The target is a portion of EGL-8, a 1-phosphatidylinositol 4,5-bisphosphate phosphodiesterase beta from Rhabditida nematodes. Its binding site combines hydrophobic side chains on beta strands with loops rich in aromatic and acidic residues, plus a helical stretch near the end of the chain.

Target sequence: MAKEFQFNWRPNVPTLLQHGSIFDRYDDESTSLEVNALVKIDEYGFFLYWLVESRDAVVLDMGQIWEARPSGLPKDGRILFELEQKGPRETLEERTIWITHGQDLVNVQSFYLVAESVEVAKAWRIGINEIFATFEDSSRLPDDKSP

The starting design is a 90-residue minibinder that meets this site with its first and third helices.

Starting sequence: MSRRRRRRRRERRFRNLAREFALALLKAALSGHSPEEIMRIGDKAIEELASEFEDDDDDDDEGEEFREFLEQLLHALMRFIRFILEHRRR

This is the structural model for those sequences.
């Protein structure tokens, strides 16, 4: 068959991640919360991107993401205050995804995505790490930047 | 066993090429290239990659299969890129 493609290389990006989820976003320099970011991953798992009403779309190369893990509470009190107005503090840490990324180990950057629920945050962490496993090869490790 | 290892190594190579292809098109879009220019860049890249892998062996032309995959990927990427550009030029 001419269309027979025998590669099982394409990751199964969960439908939830492709459709996207709403997060509130901040980084270590933020003094105010970026609310209602629609965060998505494309069907091939190459890009994580997000849309905020008053800002340009931002696209991040999945290959430059090193970790997607749980986070502690925000260090900035203004960010914490805004988050507490939008949801219970008791679930805040479990609803937060800490994403680290960068071109190399010297210029590591972080941002945080706060989900509406623990279930969404967990599904996203699992989905992202499954995508990492799909792209493993000799030229790239999940914990290192691409060559 | 050696056949399986060669297949997995080749699949890994194709995945890396597809990722590099996707990144190059996105970088062109973010650098201000128009969708038409990006499409031309993609078409040229597919032609070059396909010619590199094409083999006169009629029964096992993985290069042709990879070319067809890249063509499908290009169309998906163009939809994605148009979406991104619509949300950056407002």
């Amino acid at each position: 068959m001419a269309k027979e493609f025998q590669f099982n290389w394409r990751p199964n990006v969960p439908t939830l991640l492709q459709h996207g989820s709403i997060f509130d976003r901040y980084d270590d320099e933020s003094t105010s919360l970026e609310v209602n970011a629609l965060v998505k991953i494309d069907e091939y798992g190459f890009f994580l991107y997000w849309l905020v009403e008053s800002r340009d779309a931002v696209v991040l190369d999945m290959g430059q993401i090193w970790e997607a893990r749980p986070s502690g509470l925000p260090k900035d009190g203004r960010i914490l205050f805004e988050l507490e107005q939008k949801g219970p503090r008791e679930t805040l840490e479990e609803r937060t995804i800490w994403i680290t990324h960068g071109q190399d180990l010297v210029n590591v950057q972080s941002f945080y995505l706060v989900a509406e629920s623990v279930e969404v945050a967990k599904a996203w962490r699992i989905g992202i790490n499954e995508i990492f496993a799909t792209f493993e090869d000799s030229s790239r490790l999940p914990d290192d930047k691409s060559p | 066993m050696s056949r399986r290892r060669r297949r997995r190594r080749r699949e890994r190579r194709f995945r890396n090429l597809a990722r590099e292809f996707a990144l190059a098109l996105l970088k062109a879009a973010l650098s201000g290239h128009s969708p038409e220019e990006i499409m031309r860049i993609g078409d040229k890249a597919i032609e070059e990659l396909a010619s590199e892998f094409e083999d006169d062996d009629d029964d096992d032309d993985e290069g042709e299969e990879f070319r067809e995959f890249l063509e499908q990927l290009l169309h998906a990427l163009m939809r994605f890129i148009r979406f991104i550009l619509e949300h950056r030029r407002r």

All structures and outcomes here are computed predictions, with no binding measurements behind them. Each variant is made from the incumbent, the best design so far, and compared with it. Changes carry forward only when a variant becomes the incumbent.

## Variant 1: position 89

What does Arg89His do in the binder's terminal loop? It is predicted to be helpful, and this variant becomes the incumbent. Arg89 has no steady partner, whereas His89 hydrogen-bonds to target Asp56, including through the backbone. This plausibly secures an otherwise loose end.

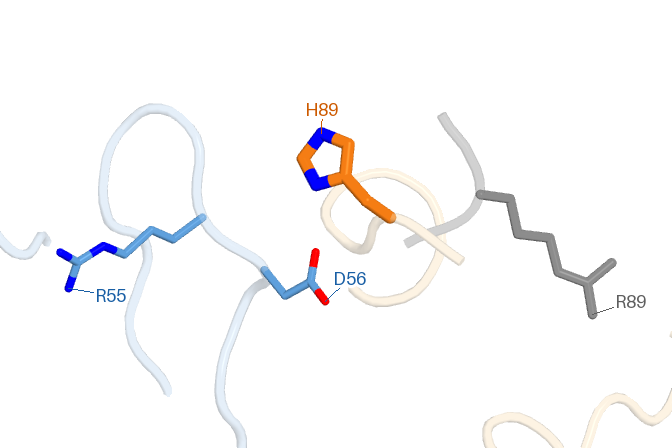
Arg89His near target Arg55 and Asp56, with the old binder laid onto the new pose, the old side chain gray, the new one orange and target residues blue. Only one of the repeated predictions is pictured each time, with dashes for its possible hydrogen bonds; the text goes by what most predictions agree on, which may be fewer bonds.

## Variant 2: position 22

How does Ala22Asp fare in helix 1? The prediction is that it is very harmful. Both side chains lie against target Phe46 and Phe47, but aspartate brings a charge to these rings, where shedding water is probably costly. Binder His87 also loses its backbone hydrogen bond with target Ala57.

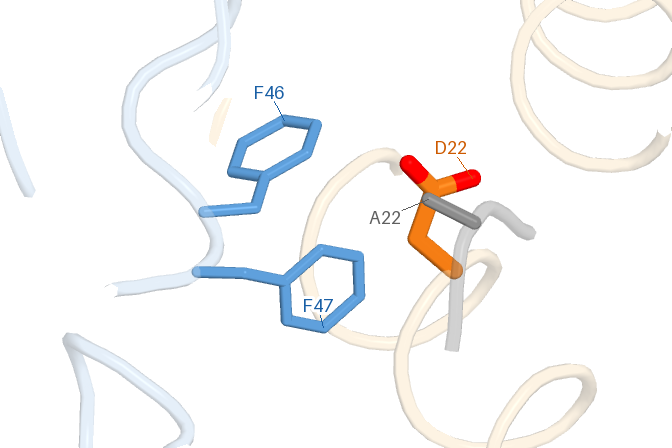
Ala22Asp beside target Phe46 and Phe47.

## Variant 3: position 19

What follows from Arg19Gln in helix 1? The change is predicted to be harmful. Arginine rests against target Phe46, Gly63 and Phe135; glutamine keeps only Phe46 of these and hydrogen-bonds to target Asp61. The pose shifts, and binder Leu23 leaves that aspartate. The new bond apparently cannot replace arginine's long reach.

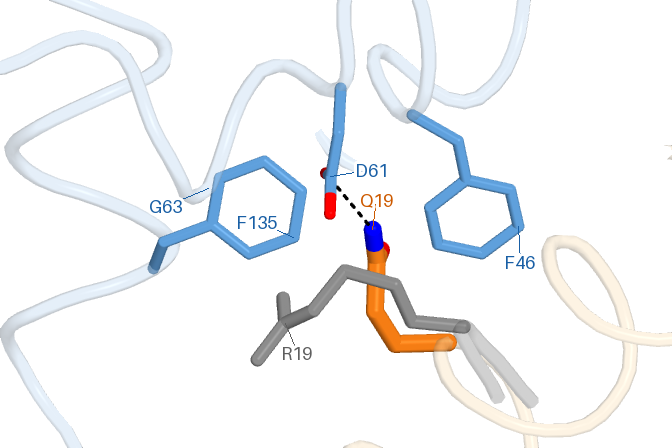
Arg19Gln with target Phe46, Asp61, Gly63 and Phe135.

## Variant 4: position 23

What is the effect of Leu23Arg, a turn farther along? It is predicted to be harmless but no improvement, so the incumbent stays. Arginine keeps leucine's contact with target Asp61 and adds a salt bridge. The charges match, though competition from water may leave little net benefit.

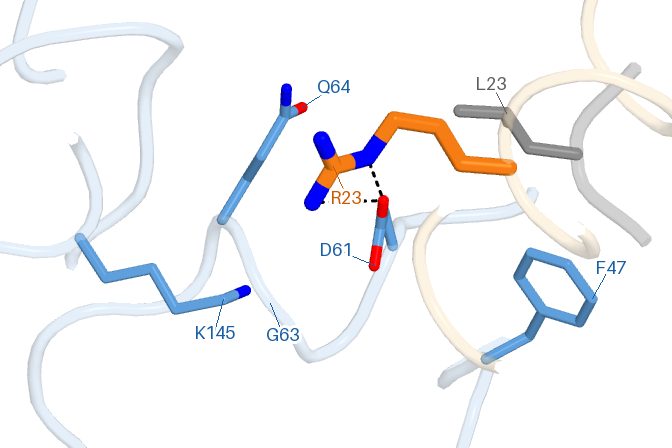
Leu23Arg near target Phe47, Asp61 and Gln64.

## Variant 5: position 87

How does His87Tyr affect the end of helix 3? The predicted effect is neutral. Tyrosine keeps target Leu51 and also lies against Val52 and Ala57, but the backbone hydrogen bond to Ala57 disappears. Binder Arg88 gains a salt bridge with target Asp56, while binder His89 loses its backbone bond there and binder Phe83 leaves target Tyr49. Gains and losses seem to cancel.

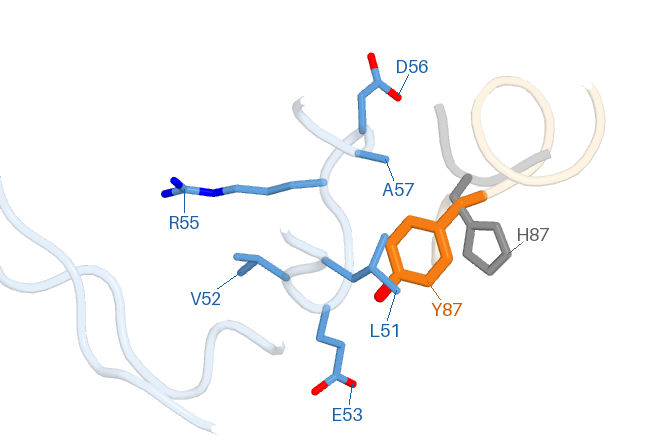
His87Tyr among target Leu51, Val52, Asp56 and Ala57.

## Variant 6: positions 7, 22 and 66

What happens with Arg7Asn and Ala22Leu in helix 1 and Phe66Leu in helix 3? Together they are predicted to be very harmful. In the incumbent, Arg7 touches target Phe5, Ala22 meets target Phe46 and Phe47, and Phe66 meets target Phe7. The variant cannot be placed reliably on the target, so its contacts are unknown. Crowding by Leu22 is one possibility, but no change can be singled out.

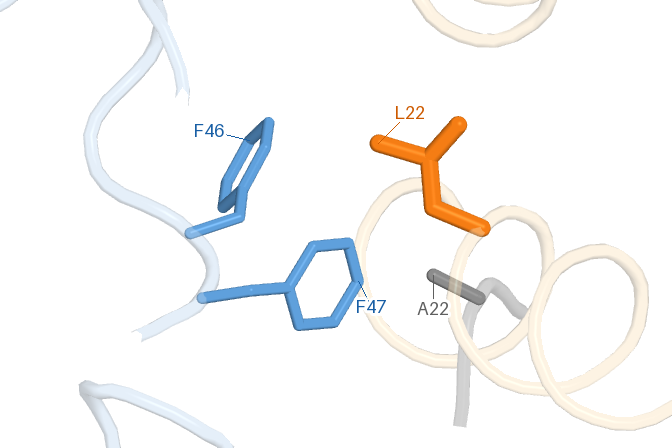
Ala22Leu with target Phe46 and Phe47.

## Variant 7: positions 61, 76 and 77

What do Asp61Trp, Ala76Asn and Leu77Tyr do along the binder's third helix? This set is predicted to be strongly harmful. Trp61 meets target Phe5, where the aspartate only grazed Lys3. Asn76 keeps alanine's contact with target Tyr44 and adds a hydrogen bond. Tyr77 goes beyond leucine's faint touch on target Phe47, contacting Phe47 and Tyr44 and hydrogen-bonding to Asp42. These added contacts do not explain the result.

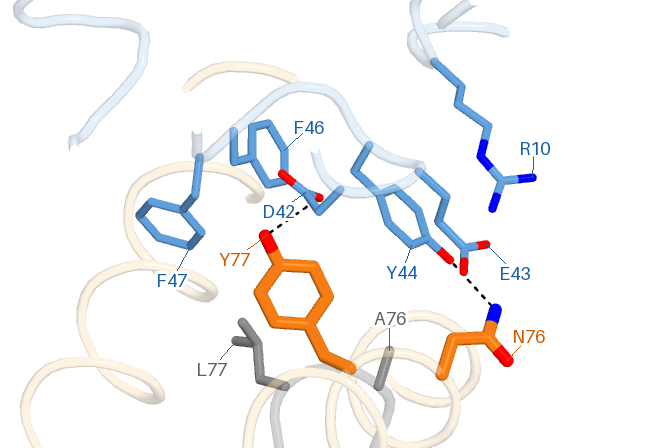
Leu77Tyr and Ala76Asn near target Asp42, Tyr44 and Phe47.

## Variant 8: position 19

How does Arg19Ser compare with the incumbent? Serine is predicted to be harmful here. It retains target Phe46 but loses Gly63 and Phe135, and the pose moves. As with glutamine, a shorter side chain seems unable to span this patch.

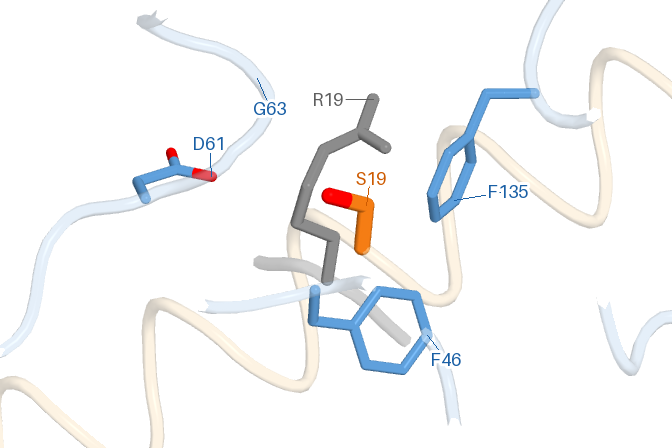
Arg19Ser with target Phe46, Asp61, Gly63 and Phe135.

## Variant 9: positions 7, 19 and 72

What comes of Arg7Thr and Arg19Tyr in helix 1 with Gln72Met in helix 3? A harmful effect is predicted. Tyr19 keeps target Phe46 and Gly63 and hydrogen-bonds to target Asp61 and the Gly63 backbone, yet Phe135 is lost and the pose shifts. Thr7 gives up target Phe5, and Met72 loses a marginal contact with target Tyr44. The Phe135 loss echoes the earlier replacements of Arg19, though the other changes may contribute.

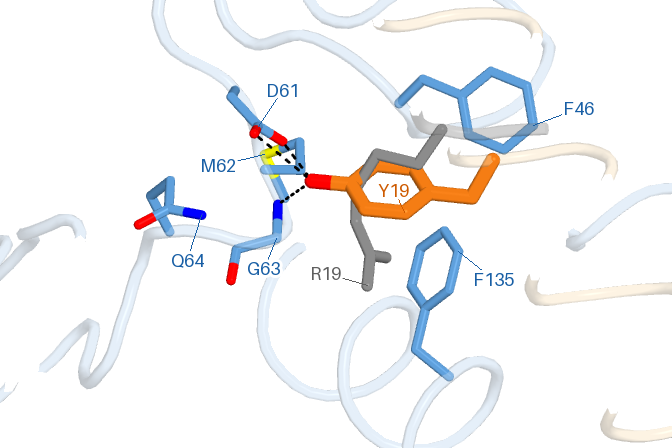
Arg19Tyr among target Phe46, Asp61, Gly63 and Phe135.

## Variant 10: positions 15, 23 and 26

How do Arg15Ile, Leu23Arg and Leu26Val fare together in helix 1? They are predicted to be helpful, and all pass into the new incumbent. Ile15 keeps arginine's contacts with target Trp9 and Phe135 and adds Phe7, placing a nonpolar side chain among aromatic rings. Arg23 forms a salt bridge with target Asp61, while the shorter Val26 holds target Phe47 but loses Val59. Since Leu23Arg alone is neutral, Ile15 is a plausible contributor, but it is not tested separately.

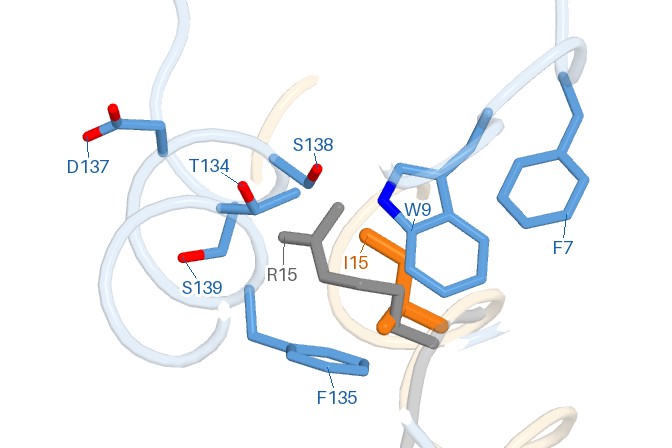
Arg15Ile near target Phe7, Trp9, Phe135 and Ser138.

## Variant 11: position 16

What does Asn16Arg do next door in helix 1? It is predicted to be harmless, with no gain. Neither side chain makes a lasting target contact, which probably explains the indifference.

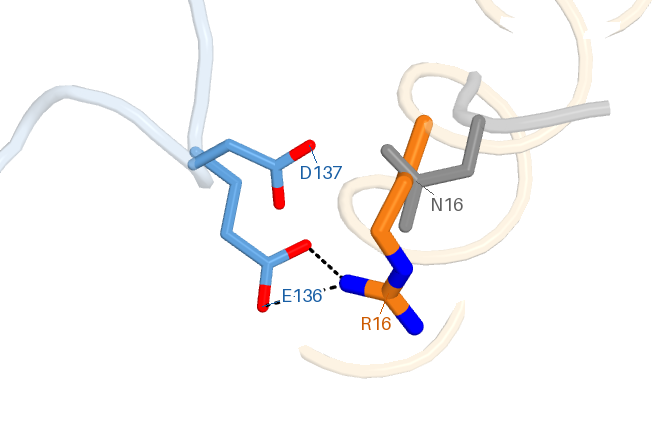
Asn16Arg with target Glu136 and Asp137.

## Variant 12: positions 26, 62 and 69

What happens with Val26Met in helix 1 and Glu62Ala and Phe69Tyr in helix 3? Predicted to be helpful, this combination becomes the incumbent. The longer Met26 keeps target Phe47 and regains Val59. Ala62 touches target Phe5, as glutamate does. Tyr69 stays against target Phe7 and Trp9, trades Tyr44 for Asn8, and hydrogen-bonds to the Trp9 backbone. Both the restored nonpolar packing and the added hydroxyl could contribute.

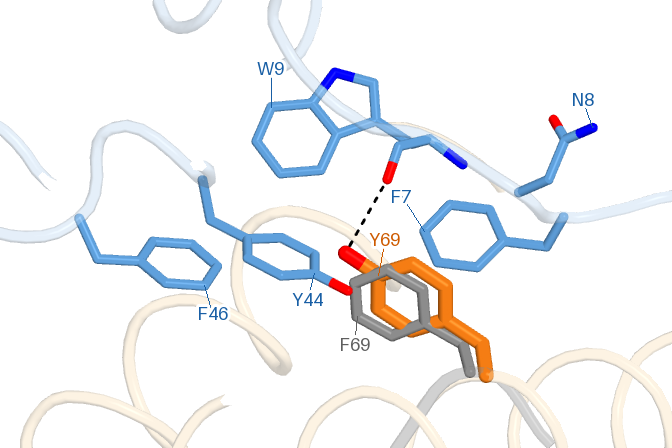
Phe69Tyr among target Phe7, Asn8, Trp9 and Tyr44.

## Variant 13: positions 10, 12 and 18

What is the effect of Arg10Tyr, Arg12Glu and Ala18Arg in helix 1? The trio is predicted to be very harmful. Tyr10 adds target Phe7 to the existing Phe5 contact, but Glu12 loses arginine's hold on target Ser138, Ser139 and Leu141. Arg18 presses against target Trp9 and Phe46, where alanine only brushes Phe46. The pose shifts, and binder Ile15 loses target Phe7 and Trp9, suggesting that new bulk may displace established packing.

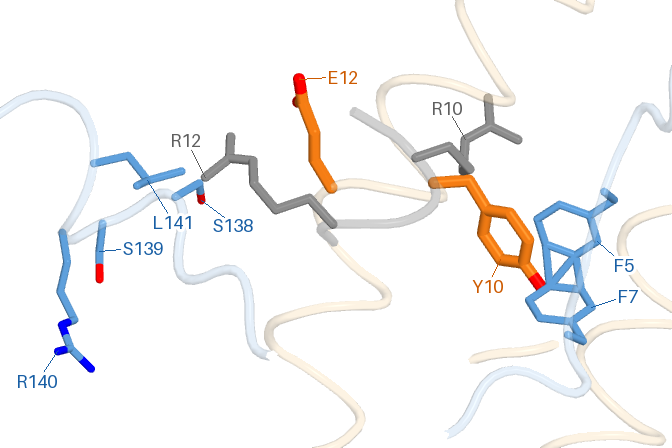
Arg12Glu and Arg10Tyr with target Phe5, Phe7, Ser138, Ser139 and Leu141.

## Variant 14: positions 11, 16 and 87

How do Glu11Tyr and Asn16Arg in helix 1 combine with His87Tyr in helix 3? The prediction is essentially no change. Tyr11 keeps target Phe5 and Phe7, adds Trp9 and hydrogen-bonds to Asn8, while Arg16 finds no steady partner. Tyr87 exchanges the backbone bond with target Ala57 for a bond to the Val52 backbone. Losses elsewhere may offset the gains: binder Arg7 leaves target Phe5, and binder Phe80 leaves target Asp42.

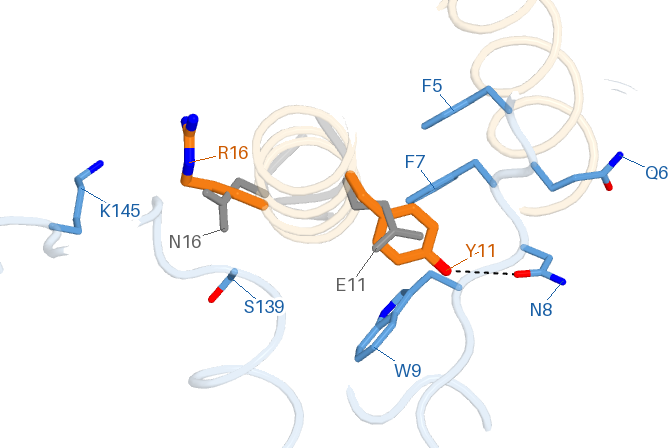
Glu11Tyr and Asn16Arg with target Phe5, Phe7, Asn8, Trp9 and Ser139.

## Variant 15: position 39

What follows from Met39Glu in helix 2? It is predicted to be harmless and leaves the incumbent in place. Neither residue has a steady target contact. A new contact between binder Arg5 and target Pro142 brings no evident advantage.

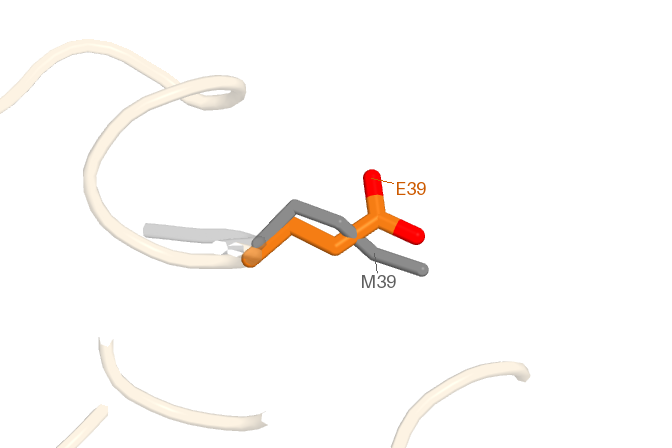
Met39Glu, with no target residue close enough to draw.

## Variant 16: positions 19, 22 and 23

What do Arg19Ala, Ala22Ser and Arg23His do in helix 1? Their joint effect is predicted to be harmful. Ala19 keeps target Phe46 but loses Phe135. Ser22 stays against target Phe46 and Phe47, now presenting a polar group, and His23 replaces the salt bridge to target Asp61 with a hydrogen bond. Any of these could carry a cost.

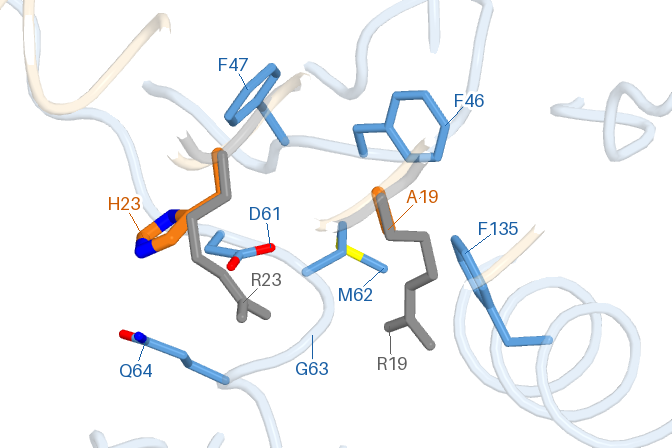
Arg23His and Arg19Ala near target Phe46, Asp61 and Phe135.

## Variant 17: positions 7, 66 and 76

How does Arg7Lys in helix 1 fare with Phe66Met and Ala76Leu in helix 3? The variant is predicted to be harmful. Lys7 loses target Phe5 and Met66 loses target Phe7, while the bulkier Leu76 remains on target Tyr44. The pose shifts, and binder Phe14, Ile15 and Glu65 also lose interactions with the target's N-terminal loop. A looser fit along that loop may account for the outcome.

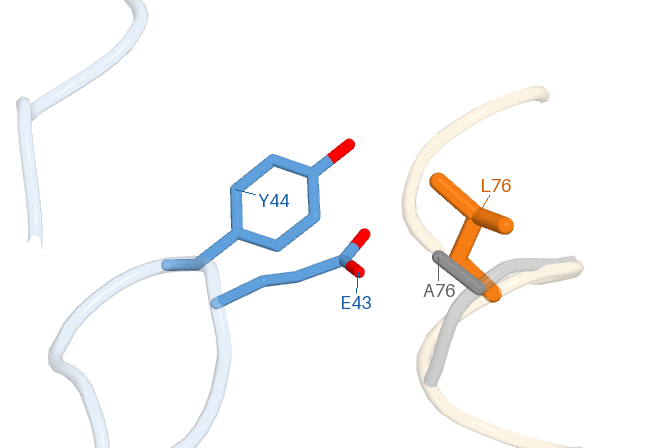
Ala76Leu beside target Glu43 and Tyr44.

## Variant 18: position 16

What does Asn16Arg do in helix 1 of the present incumbent? Once again it is predicted to be harmless without helping. Asparagine only grazes target Ser139 and arginine has no steady partner, so little seems to depend on this position.

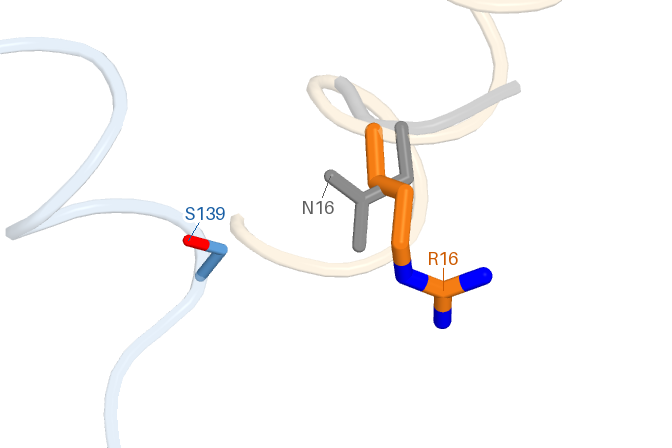
Asn16Arg near target Ser139.

## The resulting design

The best design overall is variant 12, which is predicted to be far better than the start and has a confidently modelled interface. It carries Arg15Ile, Leu23Arg, Leu26Met (by way of valine), Glu62Ala, Phe69Tyr and Arg89His.

Final sequence: MSRRRRRRRRERRFINLAREFARALMKAALSGHSPEEIMRIGDKAIEELASEFEDDDDDDDAGEEFREYLEQLLHALMRFIRFILEHRHR

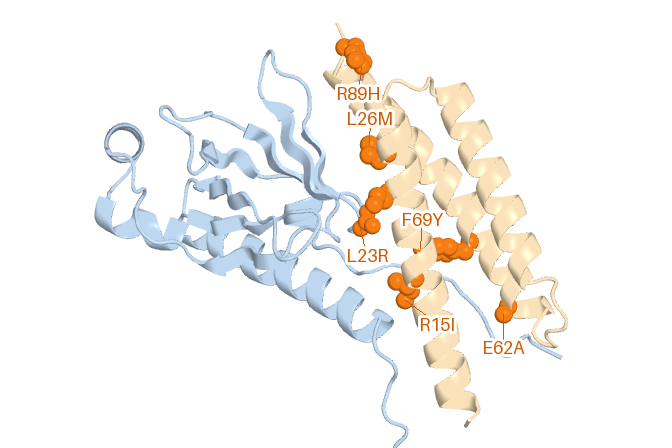
The whole final complex, with the target pale blue, the binder pale orange and side chains that differ from the start as orange spheres.

## What this target wants

The predictions favor broad coverage of the target's aromatic N-terminal loop, at Phe5, Phe7 and Trp9. The binder supplies nonpolar Phe14, Ile15 and Phe66, along with Tyr69, which both packs and bonds to the target backbone. Ile15 and Tyr69 each arrive with other changes, so their individual worth is inferred.

In the middle of helix 1, the predictions favor arginine at 19: every replacement tried loses target Phe135 and belongs to a poorer variant. Small, nonpolar Ala22 suits target Phe46 and Phe47, and a long hydrophobic residue at binder position 26 reaches target Phe47 and Val59. Binder Arg23 complements target Asp61, although that pairing alone brings no predicted gain.

Along helix 3, binder Leu73 and the small Ala76 cover target Tyr44, while binder Phe80, Phe83 and Ile84 cover the hydrophobic strands. Position 87 accepts histidine or tyrosine. His89 is favored when introduced, though its bonds to target Asp56 are not among the final design's steady contacts.

The predictions argue against aspartate at binder position 22 and against replacing Arg19. More tentatively, because the changes come in groups, they disfavor larger residues at 18, 22 and 76, charge reversal at 12 and loss of the ring at 66. Added hydrogen bonds offer little predicted benefit when existing packing against the target's aromatic residues is given up.